Antibody Fv variants against acetone carboxylase

A tryptophan on a beta strand is the most distinctive residue of this site on acetone carboxylase. The site also includes a helix bearing leucine and phenylalanine, and a loop rich in basic residues.

Target sequence, possibly a single domain of the enzyme: MSDVDVCSAKGCSAPATRALLWNNPRLHTPERRKAWLACPDHQGSLGSFLGSRGFLKDDVEHESGADHTV

Starting Fv: VH: QVQLVQSGAEVKKPGASVKVSCKASGYNFEGEYMNWVRQATGQGLEWMGWIFPYFDDTGYAQKFQGRVTMTRNTSISTAYMELSSLRSEDTAVYYCARPLDYSVGWAFGYWGQGTTVTVSS VL: QSVLTQPPSVSAAPGQKVTISCSGSSSNIGVYYVSWYQQLPGTAPKLLIYDNNKRPSGIPDRFSGSKSGTSATLGITGLQTGDEADYYCGTNDSSDDDAFVFGGGTKLTVL

Modelled complex:
């Protein structure tokens, strides 16, 4: 039985249901994907944080153990 | 006005650990990467890694993997770099450095004053 | 040894021009932006150039940068004795995920 992946938001331990896929265009190639995990309560705020910086590339469903990184 | 103020000089014995702090002011601490760079006496600059304070997210140079830990306390806008299993070769000035902004990647526009760490047997 | 190669030293007289090279590879300078740093004796480094050729506020236009292929160049015109310092190039390297690398440094002597 796998451990549940938790939300990346500061101080949050809720189960993550989304993966926010991102890169920094100045550090990474356009194909690179890093992932921050979000619970339903923090999906919007984490997405806005990445989006306001131009880093957000996708928001996808997350199941425990999935590796979204490229 | 962005400022990065580092903790004072440290003298350590081989095998010990050191934890250097970098207190930031004048900007949104959580919204910018913090990097650490060291320089041994008479040597060049050596990049050690980064932390993104918003998350518990870090990246370390391969040379330091397993010996370095970068952390932060967002309530006091302070980043930390801890280097363990110290050797004489770790004697250096350690700098925190912040990019100009998130849109320019690793262009380090802001630097702390440096912290001298001396490892002597 | 840095993967970014700079000459160990360069020198020129006051008022002259000097260039400092930084040679890399397709895994670093070839694909990422280059920055340049000045380090005066006993001080922290100072950013001179970012995004290959841009100057942050407060850096005079006698400092310039360029990049071609896998090499970058810092140009300094109208040399002053206060320009005597160590100069470093820096960029990312895709062979070491998210890693940054500095060049080995160049000591500029103004004679």

All structures and binding outcomes here come from computation rather than experiment. Numbering is sequential along each chain. Binder residues are marked heavy or light, and unmarked residues belong to the target. Each candidate is made from the template, the best design so far, and compared with it.

The first candidate, heavy Tyr33Phe with light Asp97Glu, is predicted to perform worse than the template. Heavy Tyr33 in CDR-H1 only grazes Trp22 and Asn24, while light Asp97 in CDR-L3 forms a salt bridge with Arg32. Removing a hydroxyl and lengthening an acid are modest changes, but the candidate cannot be placed reliably on the target, and neither mutation can be singled out.

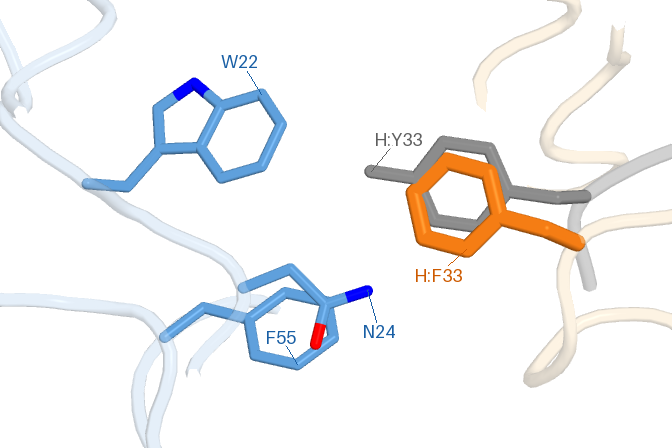
Heavy Tyr33Phe beside Trp22, Asn24 and Phe55, with the old side chain gray, the new one orange and target residues blue. Here and below, any dashes link polar atoms that lie close in one sampled model; a bond that most other predictions lack is treated as absent in the text.

If heavy Phe52Leu and light Tyr32Met are introduced, predicted binding improves. Heavy Leu52 in CDR-H2 rests against Trp36 and Phe49, as the ring did. In CDR-L1, light Tyr32 only skims the loop from Arg26 to Thr29, whereas the flexible methionine settles on Leu27 and His28. Light Asn92 also gains contact with Leu27, and light Asp97 pairs with Lys34. A closer fit to the loop may explain the gain, though neither mutation is tested alone. This candidate becomes the template.

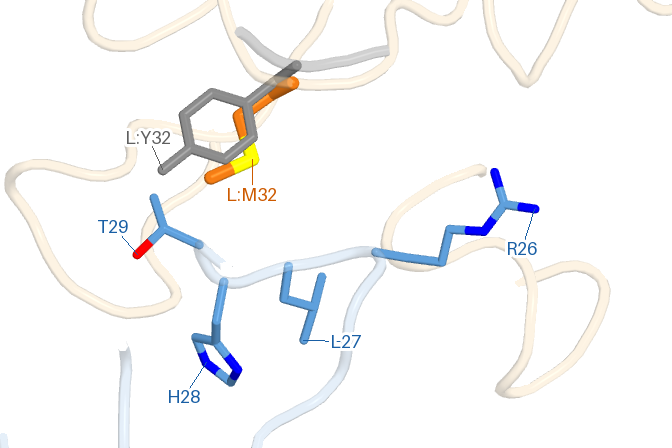
Light Tyr32Met beside Arg26, Leu27, His28 and Thr29.

Heavy Gly31Asp with heavy Pro99Leu is classed as reducing predicted affinity. Heavy Gly31 in CDR-H1 lies at the edge of Phe49 and Arg53, and the aspartate adds a salt bridge to Arg53. Heavy position 99 in CDR-H3 has no lasting target contact in either form. Light Asp98 gains a bridge to Arg32, but heavy Asp57 loses its hydrogen bond to Trp36 and light Met32 leaves His28. Replacing glycine or proline may reshape the loops enough to outweigh the new charge pairs.

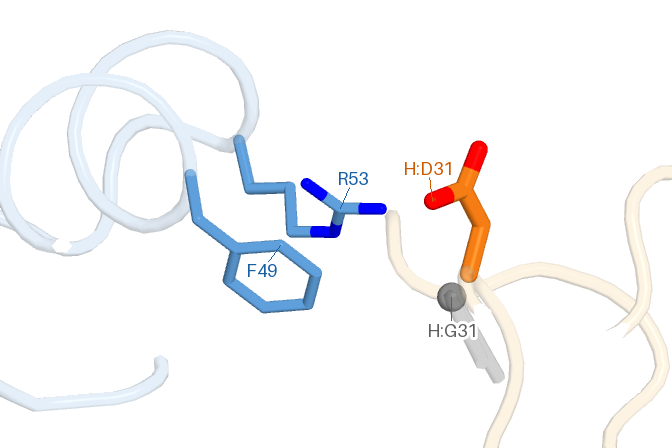
Heavy Gly31Asp beside Phe49 and Arg53.

With heavy Asp57Leu, computed affinity goes sharply down. This CDR-H2 aspartate hydrogen-bonds to Trp36, presumably through the indole NH. Leucine is similar in size but its side chain cannot accept that bond, a likely reason why no dependable bound structure emerges.

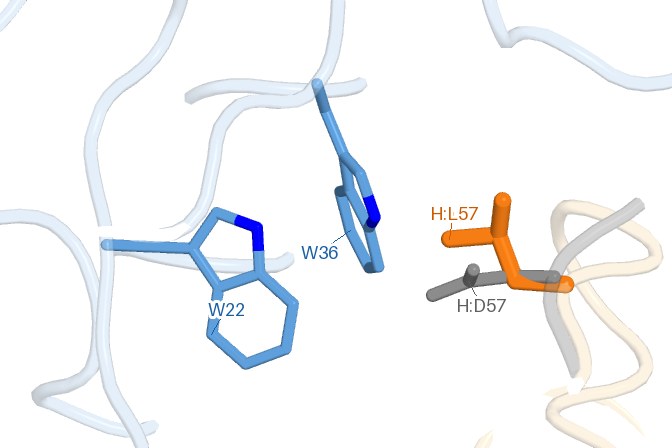
Heavy Asp57Leu, overlaid on the template's pose, near Trp22 and Trp36.

The predicted verdict on heavy Phe55Ile is greatly improved binding. The CDR-H2 phenylalanine spreads over Ala9, Trp36, Leu46 and Phe49, while isoleucine sits on Ser8 and Trp36. Neighbouring heavy Tyr54 now packs against Trp36 and Leu46, although heavy Arg72 loses touch with Lys10. The smaller, branched side chain appears to make room for the tyrosine on this hydrophobic patch. The mutation joins the template.

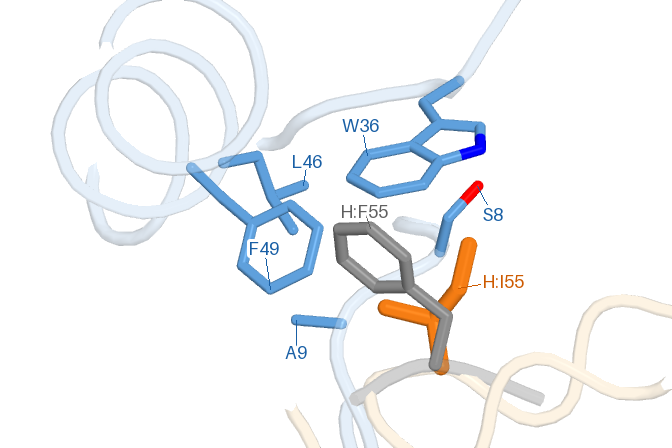
Heavy Phe55Ile among Ser8, Ala9, Trp36, Leu46 and Phe49.

Against that template, heavy Gly31Ser with heavy Ile55Phe loses heavily on predicted affinity. Serine, like glycine, only brushes Phe49 and Arg53. The restored phenylalanine keeps Trp36 and trades Ser8 for Leu46, while heavy Tyr54 comes away from Trp36 and Leu46. This mirrors the previous candidate and suggests that the adjacent rings compete, though serine may also contribute.

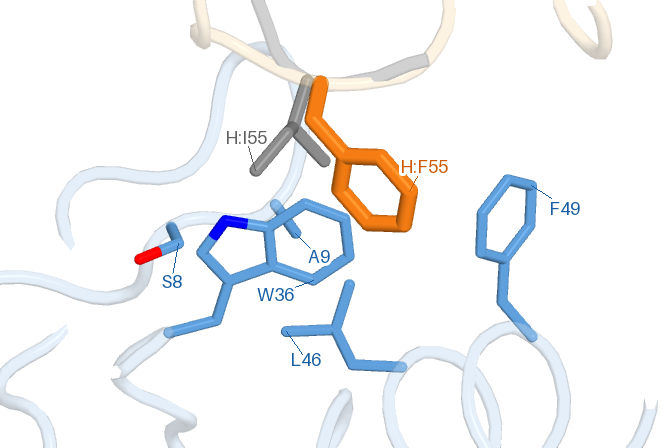
Heavy Ile55Phe among Ser8, Ala9, Trp36, Leu46 and Phe49.

The form with light Met32Trp and light Asp51Trp is predicted to perform better than the template. Light Trp32 keeps the methionine's hold on Leu27 and His28 and extends it to Arg26. In CDR-L2, light Trp51 gives up a salt bridge and hardly reaches Arg26. Heavy Tyr33 and the backbone of heavy Tyr102 gain hydrogen bonds to Asn24, and heavy Tyr33 meets Leu27 as light Asn92 leaves it. Broader coverage of the loop plausibly repays the lost charge pair. Both mutations enter the template, their separate effects unknown.

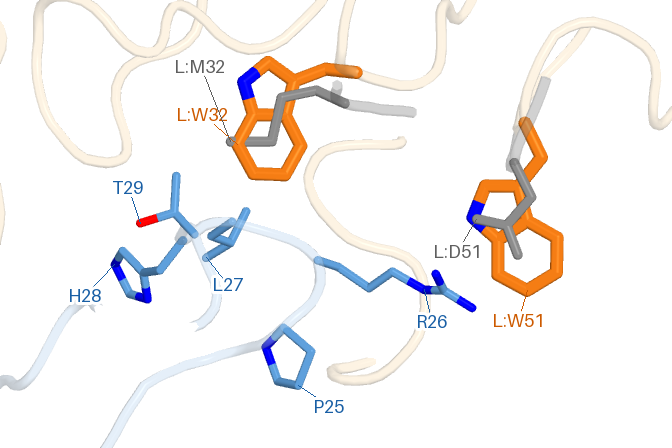
Light Met32Trp and light Asp51Trp beside the target stretch from Pro25 to Thr29.

If heavy Val104Arg is introduced, binding is expected to weaken greatly. The valine, in CDR-H3, makes only glancing contact with Arg26. A long, positive side chain there could repel or crowd that arginine, but the modelled complex is too uncertain to show this.

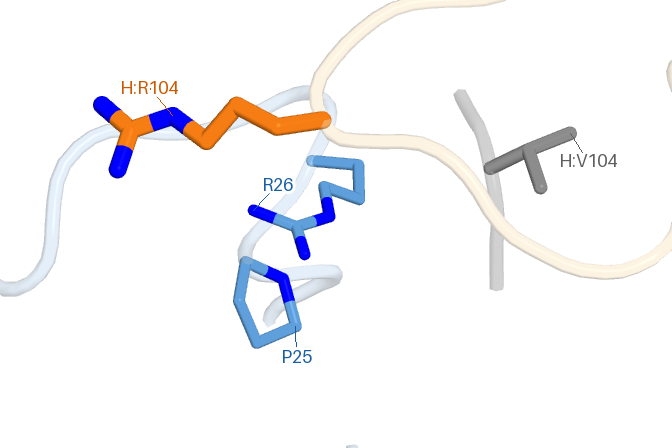
Heavy Val104Arg, overlaid on the template's pose, near Pro25 and Arg26.

Heavy Tyr102Leu is classed as strongly reducing computed affinity. The CDR-H3 tyrosine lies against Arg53 and Phe55, its backbone bonded to Asn24. Leucine keeps all of this and adds Phe49, but the template's hydrogen bond from the backbone of heavy Gly31 to Arg53 disappears. A flat aromatic ring probably suits the arginine and phenylalanine better, and may help position Arg53.

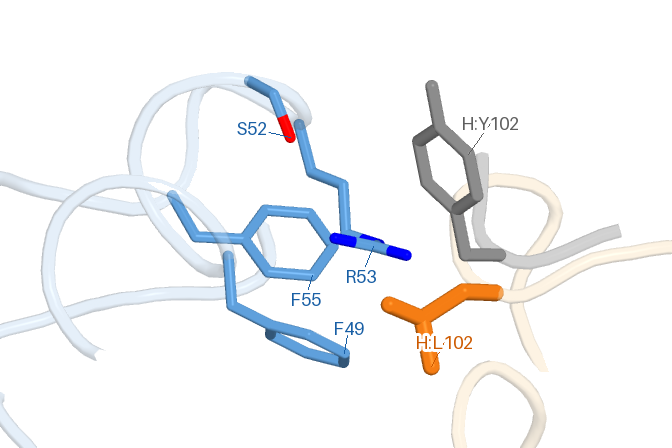
Heavy Tyr102Leu beside Phe49, Ser52, Arg53 and Phe55.

Heavy Gly31Phe with light Asp97Gly sends predicted affinity far down. The first mutation adds bulk where the backbone bonds to Arg53, and the second removes the acid that pairs with Arg32 and Lys34. Either could be costly, and there is no trustworthy pose to decide between them.

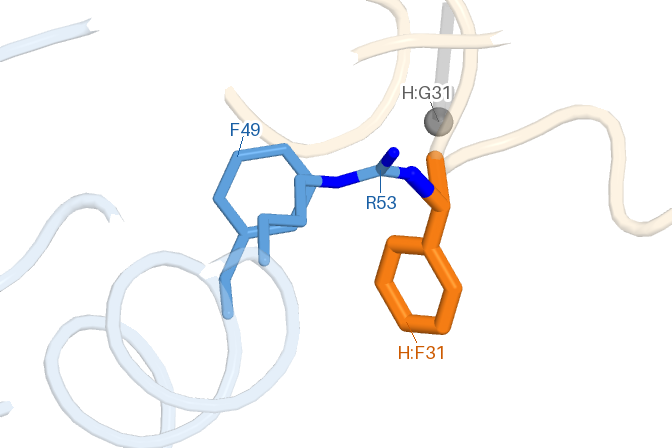
Heavy Gly31Phe beside Phe49 and Arg53.

For heavy Tyr102Ile with light Asp97Phe, the computed verdict is much worse binding. Isoleucine, like leucine, keeps the tyrosine's contacts and adds Phe49, while heavy Gly31 again loses its bond to Arg53. Light Phe97 leans on Arg32 but cannot form salt bridges with it or Lys34. Heavy Tyr33 also loses its bond to Asn24, light Trp51 replaces light Trp32 against Arg26, and light Asp98 pairs with Arg32. The new contacts seem a poor exchange for the tyrosine ring and the acid.

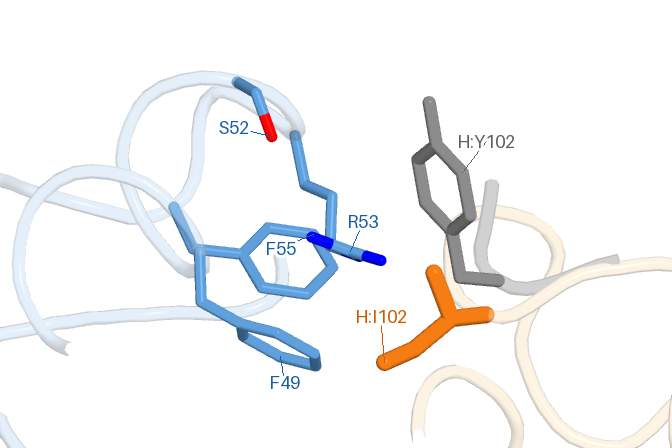
Heavy Tyr102Ile beside Phe49, Ser52, Arg53 and Phe55.

Heavy Tyr54Lys loses to the template by a wide margin on predicted affinity. The tyrosine covers Trp36, Leu46 and Phe49, whereas the lysine candidate finds no convincing placement. Swapping a broad ring for a charged chain probably leaves this nonpolar patch poorly matched.

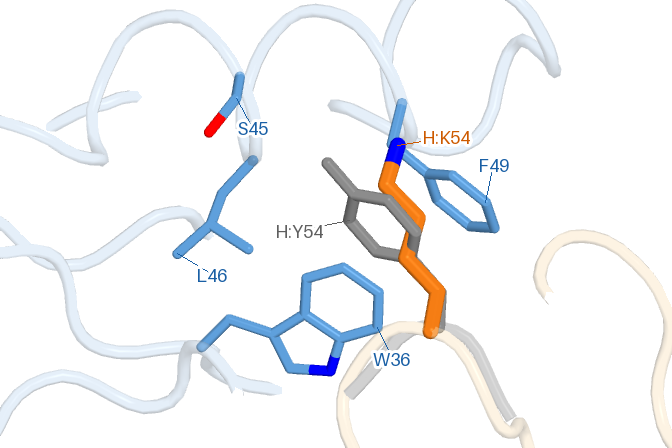
Heavy Tyr54Lys, overlaid on the template's pose, near Trp36, Ser45, Leu46 and Phe49.

The form with light Trp51Asp and light Asn92Leu is predicted to perform worse than the template. Aspartate restores the salt bridge to Arg26, and leucine in CDR-L3 presses on Leu27, where asparagine only skirts Arg26 and Leu27. However, heavy Gly31 loses its bond to Arg53 and light Asp98 no longer packs against His28. The local gains may come at the expense of fit elsewhere.

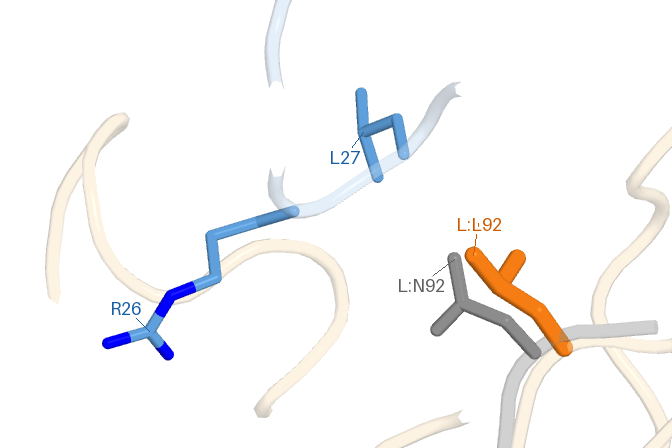
Light Asn92Leu beside Arg26 and Leu27.

If light Asn92Phe is introduced alone, predicted binding weakens greatly. The ring reaches Leu27 more fully than asparagine, and light Trp51 closes on Arg26. Yet heavy Tyr33 loses Asn24 and Leu27, and heavy Asp57 loses its bond to Trp36. As with leucine, a larger hydrophobic residue here may unsettle the heavy chain's contacts.

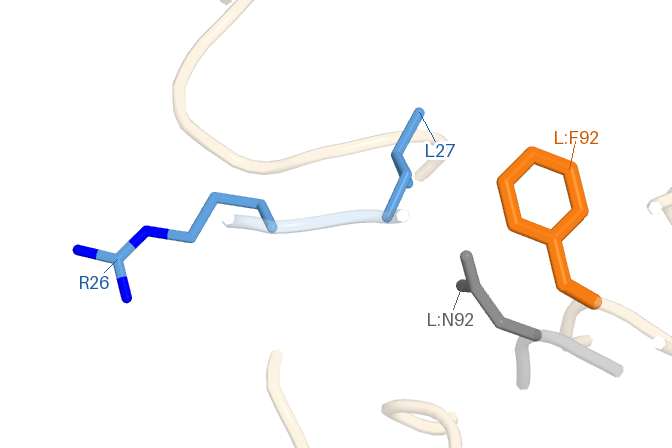
Light Asn92Phe beside Arg26 and Leu27.

Heavy Ile55Leu with light Asp98Asn is classed as sharply reducing predicted affinity. In the template, heavy Ile55 fits against Ser8 and Trp36, while light Asp98 lies on Leu27 and His28, hydrogen-bonds to His28 and pairs with Lys34. The shifted branch point or the lost charge could be responsible, but the candidate's binding mode is unresolved.

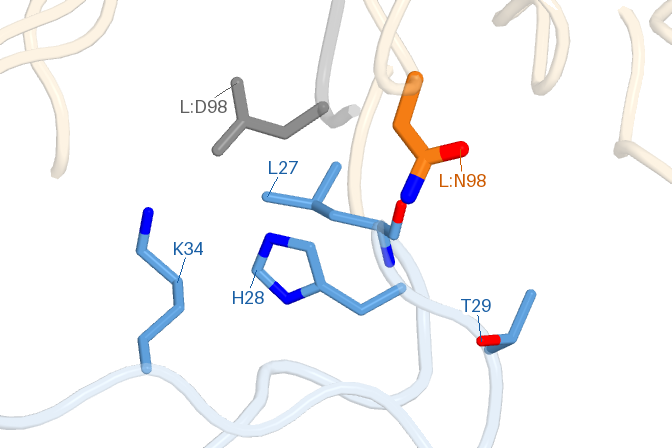
Light Asp98Asn, overlaid on the template's pose, near Leu27, His28, Thr29 and Lys34.

The best design carries heavy Phe52Leu, heavy Phe55Ile, light Tyr32Trp and light Asp51Trp. It is predicted to bind far better than the start, with a confidently modelled interface.

Final Fv: VH: QVQLVQSGAEVKKPGASVKVSCKASGYNFEGEYMNWVRQATGQGLEWMGWILPYIDDTGYAQKFQGRVTMTRNTSISTAYMELSSLRSEDTAVYYCARPLDYSVGWAFGYWGQGTTVTVSS VL: QSVLTQPPSVSAAPGQKVTISCSGSSSNIGVWYVSWYQQLPGTAPKLLIYWNNKRPSGIPDRFSGSKSGTSATLGITGLQTGDEADYYCGTNDSSDDDAFVFGGGTKLTVL

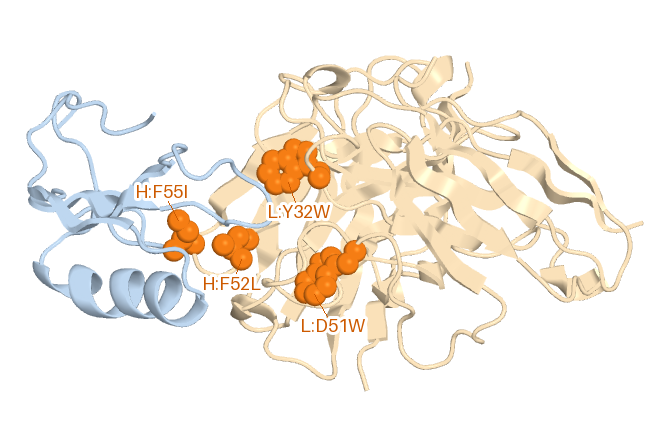
The whole final complex, with the target pale blue, the binder pale orange and side chains that differ from the start as orange spheres.

Around Trp36, Leu46 and Phe49, the predictions favor an aromatic ring at heavy 54, flanked by leucine at heavy 52 and especially isoleucine at heavy 55, with heavy Asp57 bonding to the tryptophan. At Arg53 and Phe55 they favor tyrosine at heavy 102. Glycine appears preferable at heavy 31, though it is only ever replaced alongside another mutation.

Along the target's basic loop and nearby Lys34, they favor a broad ring at light 32, heavy Tyr33 bonding to Asn24, and aspartates at light 97 and 98, all on the evidence of paired mutations. The salt bridge from light 51 appears dispensable. They argue against positive charge at heavy 54 or 104, phenylalanine at heavy 55, aliphatic replacements at heavy 57 or 102, and hydrophobic bulk at light 92.